# Nanobody interface with flagellar protein FlbD

FlbD is a small flagellar protein from Bacillota, and the sequence used here may cover only one domain of it. The nanobody's site lay mostly on its strands and adjoining loops, where basic side chains sit among hydrophobic ones. All structures and binding effects described here were computed, not measured.

Target sequence: MIQLTRINGKAFTLNALLIEQVEALPDTTISLTTGKKIIVKDTEYEVTKKTRAFYKEIGLFASNMTEKGAQDV

Starting nanobody: EVQLVESGGGVVQPGRSLRLSCAASGFTLSDYSNHWVRQAPGKGLEWIGNIDQGGNTEYNPSLKSLVTISRDDSTNTLYLQMNSLRAEDTAIYYCAREDPDYDELFGTYVYSYSWGKGTLVTVSS

Numbering is sequential along each chain and follows no antibody scheme. In the starting model, framework residues Leu45, Trp47 and Trp115 lay against target Ile7, Asn8, Asp27 and Ile39, and CDR2 Glu58 formed a salt bridge with target Lys10. CDR3, where all the mutations fell, reached target residues including Arg6, Leu14, Asn15 and Lys36. Each variant was compared with the reference, meaning the best design up to that point.

## CDR3 around target Arg6 and Lys36

Thr108Asp + Tyr111Phe scored below the starting design. Binder Tyr111 had rested against target Arg6, while Thr108 only grazed target Thr13. The variant could not be placed reliably, and the effects of the added charge and the missing phenolic hydroxyl could not be separated.

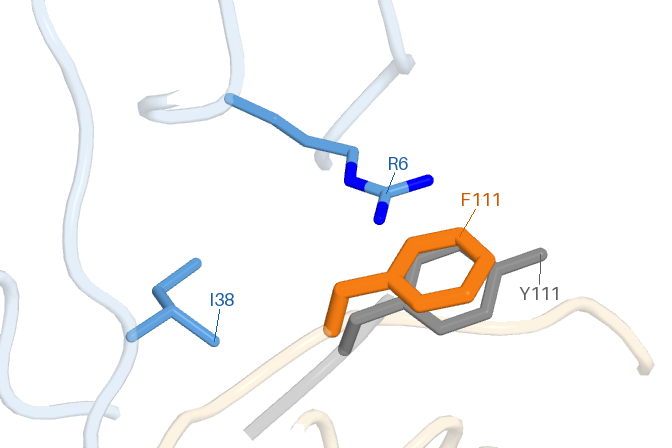
Binder Tyr111Phe beside target Arg6 and Ile38, with the old side chain in gray, the new one in orange and target residues in blue. These views use one predicted model apiece and draw its polar contacts as dashes; only those that persist from model to model count as bonds in the text.

With Asp103Tyr + Ser112Tyr, predicted binding was essentially unchanged, and the pair was not kept. Binder Tyr103 settled against target Leu18 and Thr34, and Tyr112 met target Lys36 as the serine had. Binder Asp101 lost its contact with that lysine, so gains and losses may have cancelled.

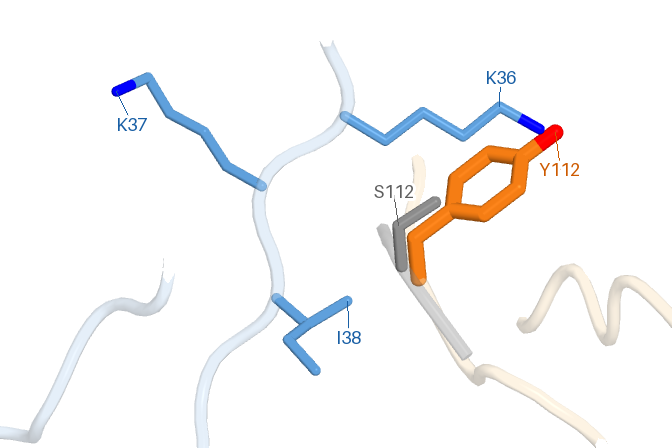
Binder Ser112Tyr with target Lys36, Lys37 and Ile38.

Tyr111Met was predicted to bind worse and gave no dependable pose. A flat aromatic ring can lie along an arginine, and flexible methionine was probably a poorer partner for target Arg6.

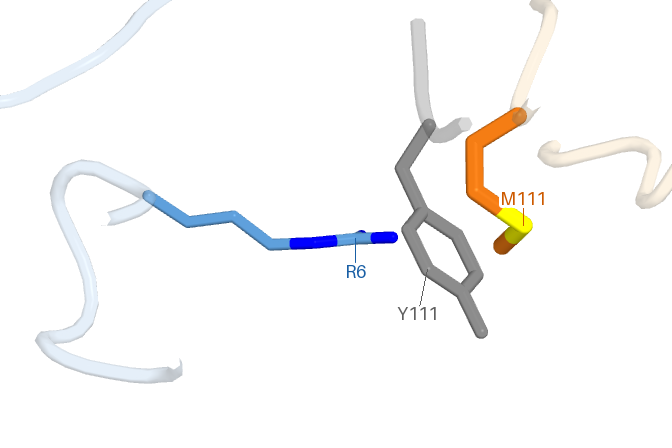
Binder Tyr111Met next to target Arg6.

Thr108Val + Tyr113Ala came out behind in the prediction, with its placement uncertain. Binder Tyr113 had hydrogen-bonded to target Arg6 and covered target Ile7, which alanine is too small to reproduce. That loss was a plausible cause, although valine also removed the hydroxyl at binder position 108.

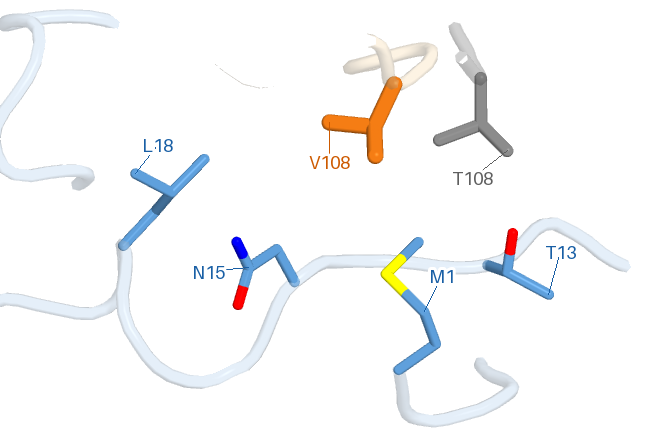
Binder Thr108Val among target Met1, Thr13, Asn15 and Leu18.

Asp101Gln reduced predicted binding. The aspartate had lain against target Lys36, and the longer, neutral glutamine may have fitted there less well. No reliable pose was available to show whether length or charge mattered more.

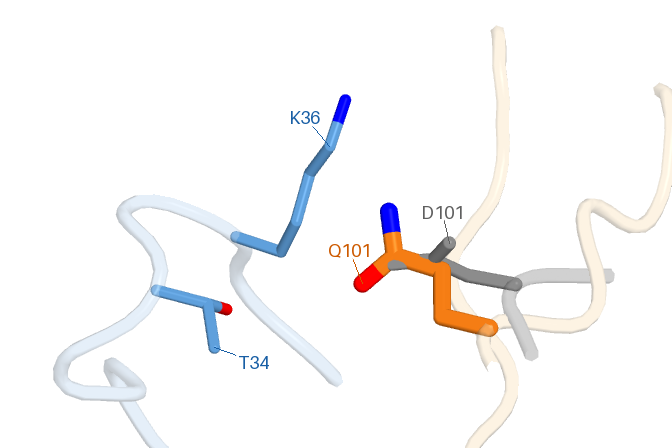
Binder Asp101Gln near target Thr34 and Lys36.

Glu98Trp scored below the reference, which was still the starting design. Binder Glu98 had formed a salt bridge with target Arg6. Exchanging that charge pair for a bulky neutral ring likely explained why no convincing complex emerged.

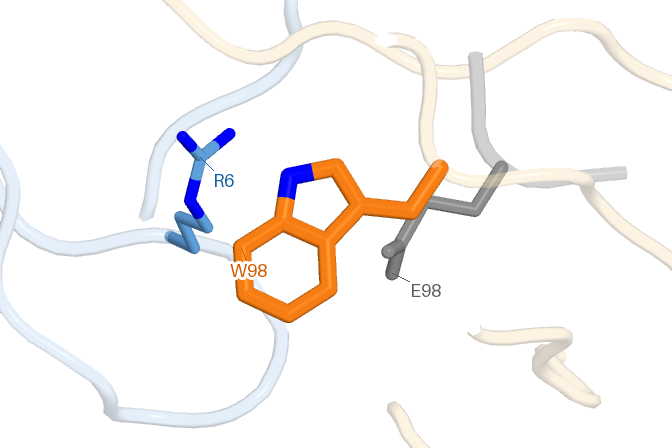
Binder Glu98Trp beside target Arg6.

## The surface from target Thr13 across to Lys36

Asp103Tyr on its own improved predicted binding and became the reference. The aspartate had only brushed target Asn15 and Leu18, whereas tyrosine packed against target Leu18 and Thr34 and hydrogen-bonded to the threonine. A ring with a polar tip appeared to suit this mixed surface. Nearby, binder Phe106 gained contact with target Leu18, and binder Thr108 bonded to the backbone of target Thr13. The result suggested that Ser112Tyr had offset the benefit in the earlier pair.

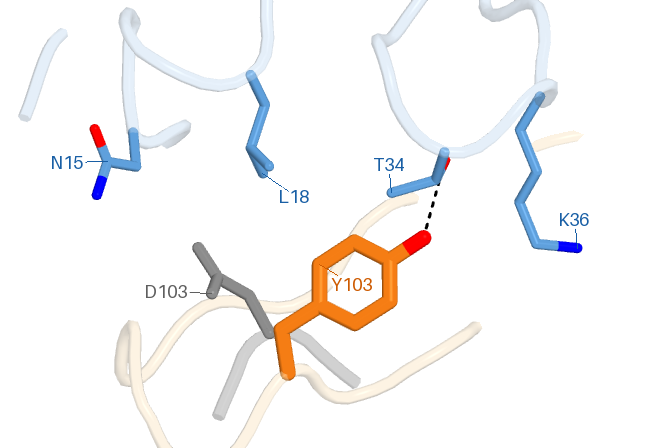
Binder Asp103Tyr with target Asn15, Leu18, Thr34 and Lys36.

Asp101Thr + Ser112Thr came out ahead in the prediction, and both mutations were carried forward. In the preceding reference, binder Asp101 had formed a salt bridge with target Lys36, which binder Ser112 scarcely reached. Now both threonines and binder Tyr103 packed against the lysine, and binder Phe106 and Thr108 hydrogen-bonded to target Asn15, with Thr108 giving up its bond to target Thr13. Closer packing along the lysine's hydrocarbon stem may have outweighed the lost charge pair, but neither mutation was tested alone.

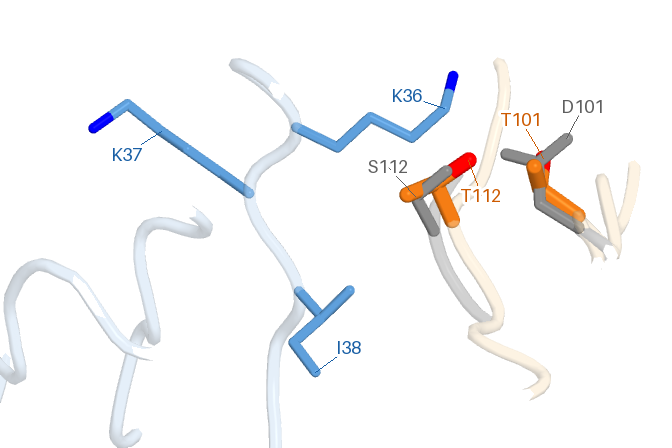
Binder Asp101Thr + Ser112Thr with target Lys36, Lys37 and Ile38.

Thr108Tyr was predicted to bind much worse. Tyrosine kept the hydrogen bond to the backbone of target Asn15 and the contact with target Leu14, but touched target Met1 and Asn15 in place of Leu18. Binder Phe106 lost its backbone bond to target Asn15, and binder Tyr103 came away from target Lys36. The large ring seemed to fit at its neighbours' expense.

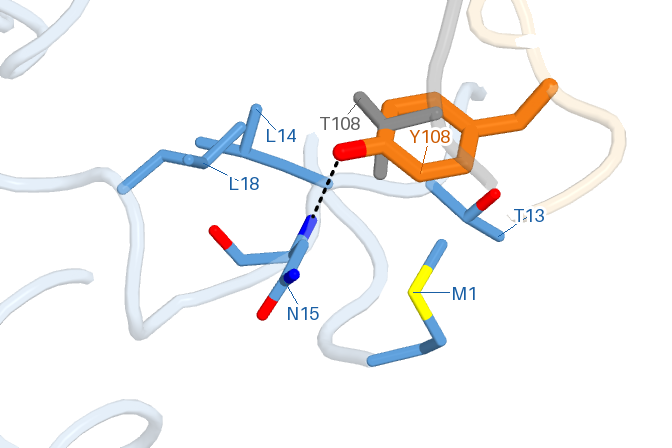
Binder Thr108Tyr among target Met1, Thr13, Leu14, Asn15 and Leu18.

Thr101Asp + Tyr111Phe scored below the reference. Aspartate restored the salt bridge to target Lys36 and phenylalanine still lay on target Arg6, while binder Thr108 left target Leu18 and bonded to the backbone of target Thr13. Regaining the charge pair was not enough, and either mutation could have caused the drop.

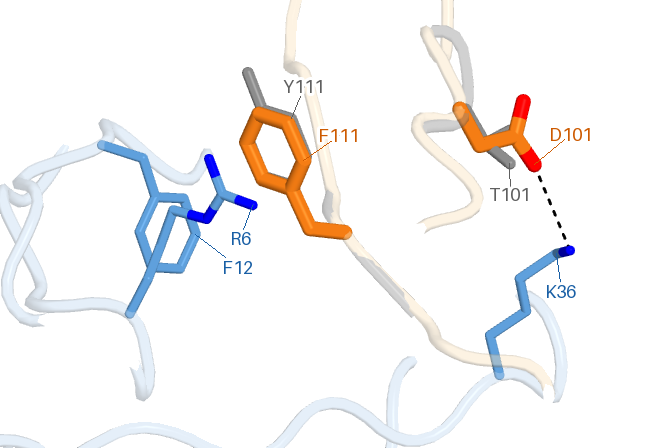
Binder Thr101Asp + Tyr111Phe with target Arg6, Phe12 and Lys36.

## The CDR3 loop and its face toward target Thr34

Pro100Val was predicted to bind better and joined the reference. Neither residue made a lasting contact with the target, so direct contacts did not explain the gain. Removing proline's backbone constraint may have let the loop settle differently. Consistent with that, binder Thr108 shifted its hydrogen bond from the backbone of target Asn15 to that of Thr13, and its packing from target Leu18 to Asn15.

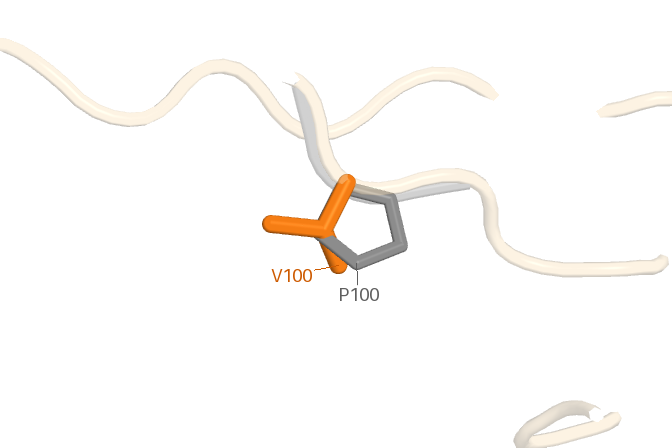
Binder Pro100Val, with no target residue close enough to be drawn.

Predicted binding fell sharply with Tyr103His. The tyrosine had hydrogen-bonded to target Thr34 and lain against both it and target Lys36. The variant had no trustworthy pose, perhaps because the smaller, more polar histidine could not span the same surface.

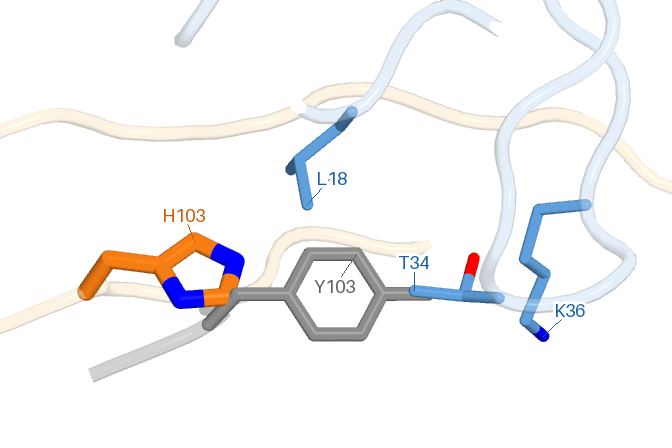
Binder Tyr103His near target Leu18, Thr34 and Lys36.

Tyr103Phe + Tyr113Phe scored far below the reference. The rings kept their packing, but binder position 103 lost its hydrogen bond to target Thr34, and position 113 its bond to target Arg6. The framework contacts also changed: binder Val37 replaced Trp115 against target Ile7, and binder Leu45 lost its backbone bond to target Lys41. Since only hydroxyls had been removed, at least one of them appeared important.

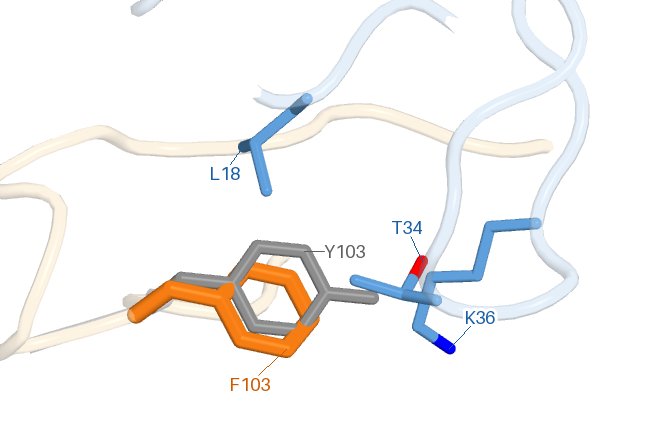
Binder Tyr103Phe with target Leu18, Thr34 and Lys36.

Glu98Gln + Thr101Ser came out far behind in the prediction and could not be positioned with confidence. Glutamine removed the charge that paired with target Arg6, while serine removed a methyl group beside target Lys36. The result agreed with Glu98Trp in pointing to a need for the acid, though the serine may have contributed.

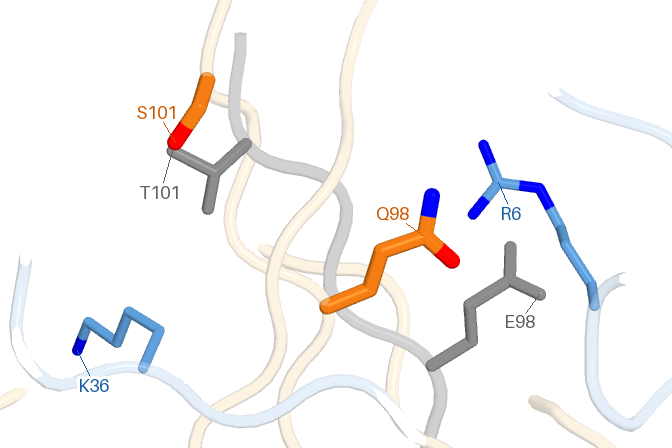
Binder Glu98Gln + Thr101Ser beside target Arg6 and Lys36.

## Around target Asn15 and Leu18

Phe106Trp left predicted binding about the same, so phenylalanine stayed. Tryptophan preserved the backbone hydrogen bond to target Asn15 and the packing against target Asn15 and Leu18, and it also reached target Leu17. There seemed to be room for a larger ring, but little to gain from it.

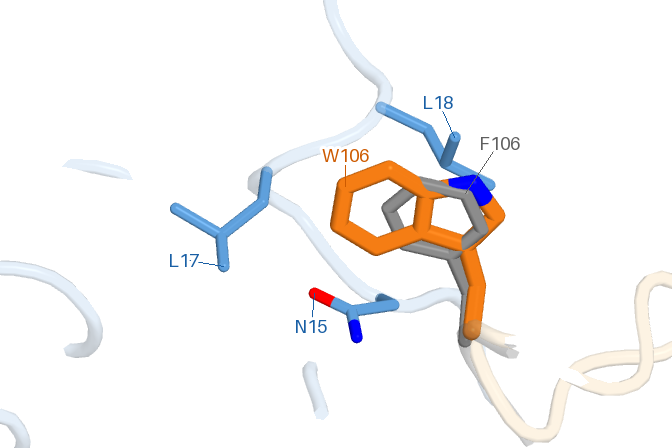
Binder Phe106Trp with target Asn15, Leu17 and Leu18.

Thr108Glu greatly reduced predicted binding. Glutamate bonded to the backbone of target Asn15 instead of Thr13 and extended to target Met1. Binder Phe106 lost its bond to target Asn15 and its contact with target Leu18, and binder Val110 left target Leu32. As with tyrosine here, a longer side chain appeared to unsettle the surrounding loop.

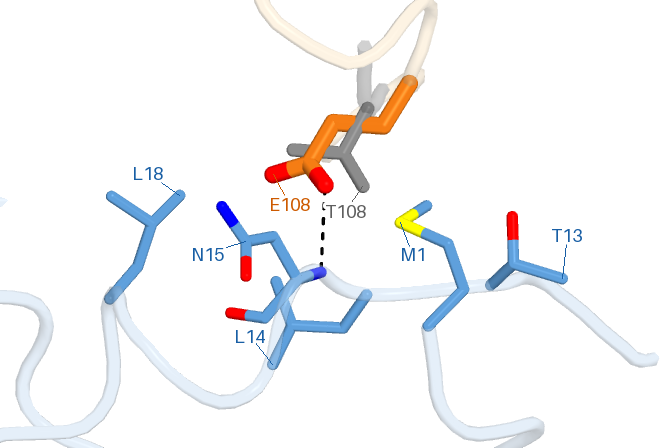
Binder Thr108Glu among target Met1, Thr13, Leu14, Asn15 and Leu18.

Tyr103Trp scored far below the reference, and its bound arrangement was uncertain. Tryptophan is aromatic but broader than tyrosine, and it has no hydroxyl to offer target Thr34. Together with the histidine result, this suggested that the position depended on tyrosine's particular shape and polar tip.

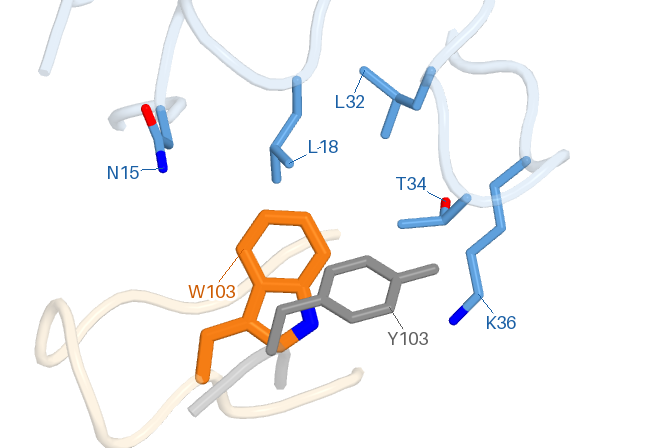
Binder Tyr103Trp with target Asn15, Leu18, Leu32, Thr34 and Lys36.

## The target strands facing binder positions 111 and 112

Tyr111Asp was predicted to bind much worse, with no well-defined pose. In the reference, the ring lay against target Arg6 and Phe12. Although aspartate could in principle pair with an arginine, it offers little packing surface, which was probably what this position required.

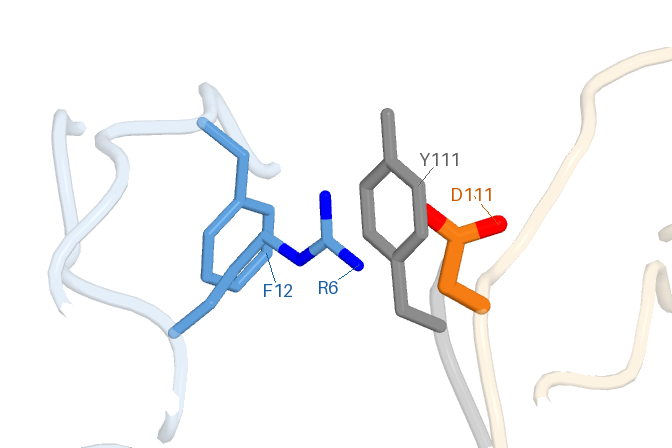
Binder Tyr111Asp, laid onto the earlier design's pose, with target Arg6 and Phe12.

Gly107Gln + Thr112Val came out behind in the prediction. Binder position 107 still only skimmed target Met1, valine kept the contact with target Lys36, and binder Thr108 gained a bond to the backbone of target Asn15. These contacts did not account for the decline, which may have reflected the loss of glycine's flexibility or threonine's hydroxyl.

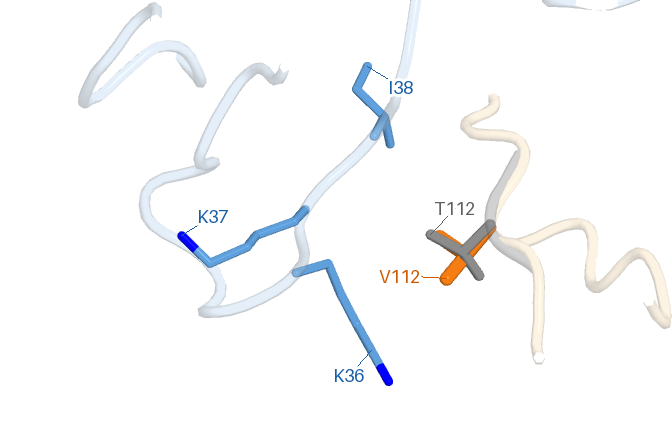
Binder Thr112Val beside target Lys36, Lys37 and Ile38.

## The whole interface

The best design carried Pro100Val + Asp101Thr + Asp103Tyr + Ser112Thr. It was predicted to bind far better than the starting nanobody, with moderate confidence in the modelled interface.

Final nanobody: EVQLVESGGGVVQPGRSLRLSCAASGFTLSDYSNHWVRQAPGKGLEWIGNIDQGGNTEYNPSLKSLVTISRDDSTNTLYLQMNSLRAEDTAIYYCAREDVTYYELFGTYVYTYSWGKGTLVTVSS

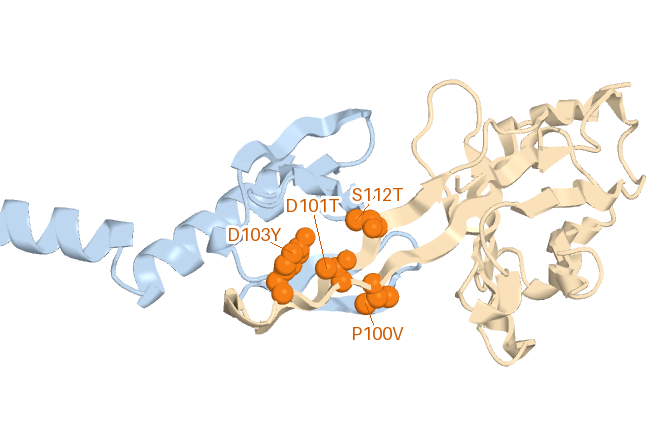
The final complex, with the target in pale blue, the binder in pale orange and the side chains that differ from the start as orange spheres.

The predictions favored a binder that surrounded target Arg6 with an acid at position 98 and tyrosines at 111 and 113. At target Thr34 and Lys36, they favored binder Tyr103, which combined packing with a hydrogen bond, and threonines at 101 and 112, supported only as a pair. Along target Thr13 to Leu18, they preferred a compact threonine at binder position 108 and accepted phenylalanine or tryptophan at 106. Within the loop, valine was preferred to proline at 100. Binder Leu45, Trp47, Glu58, Val110 and Trp115 completed the interface but were never varied.

The predictions argued against long side chains at binder position 108, histidine or tryptophan at 103, glutamine at 101 and non-aromatic residues at 111. They also disfavored losing the acid at 98 or removing the hydroxyls from 103 and 113 together.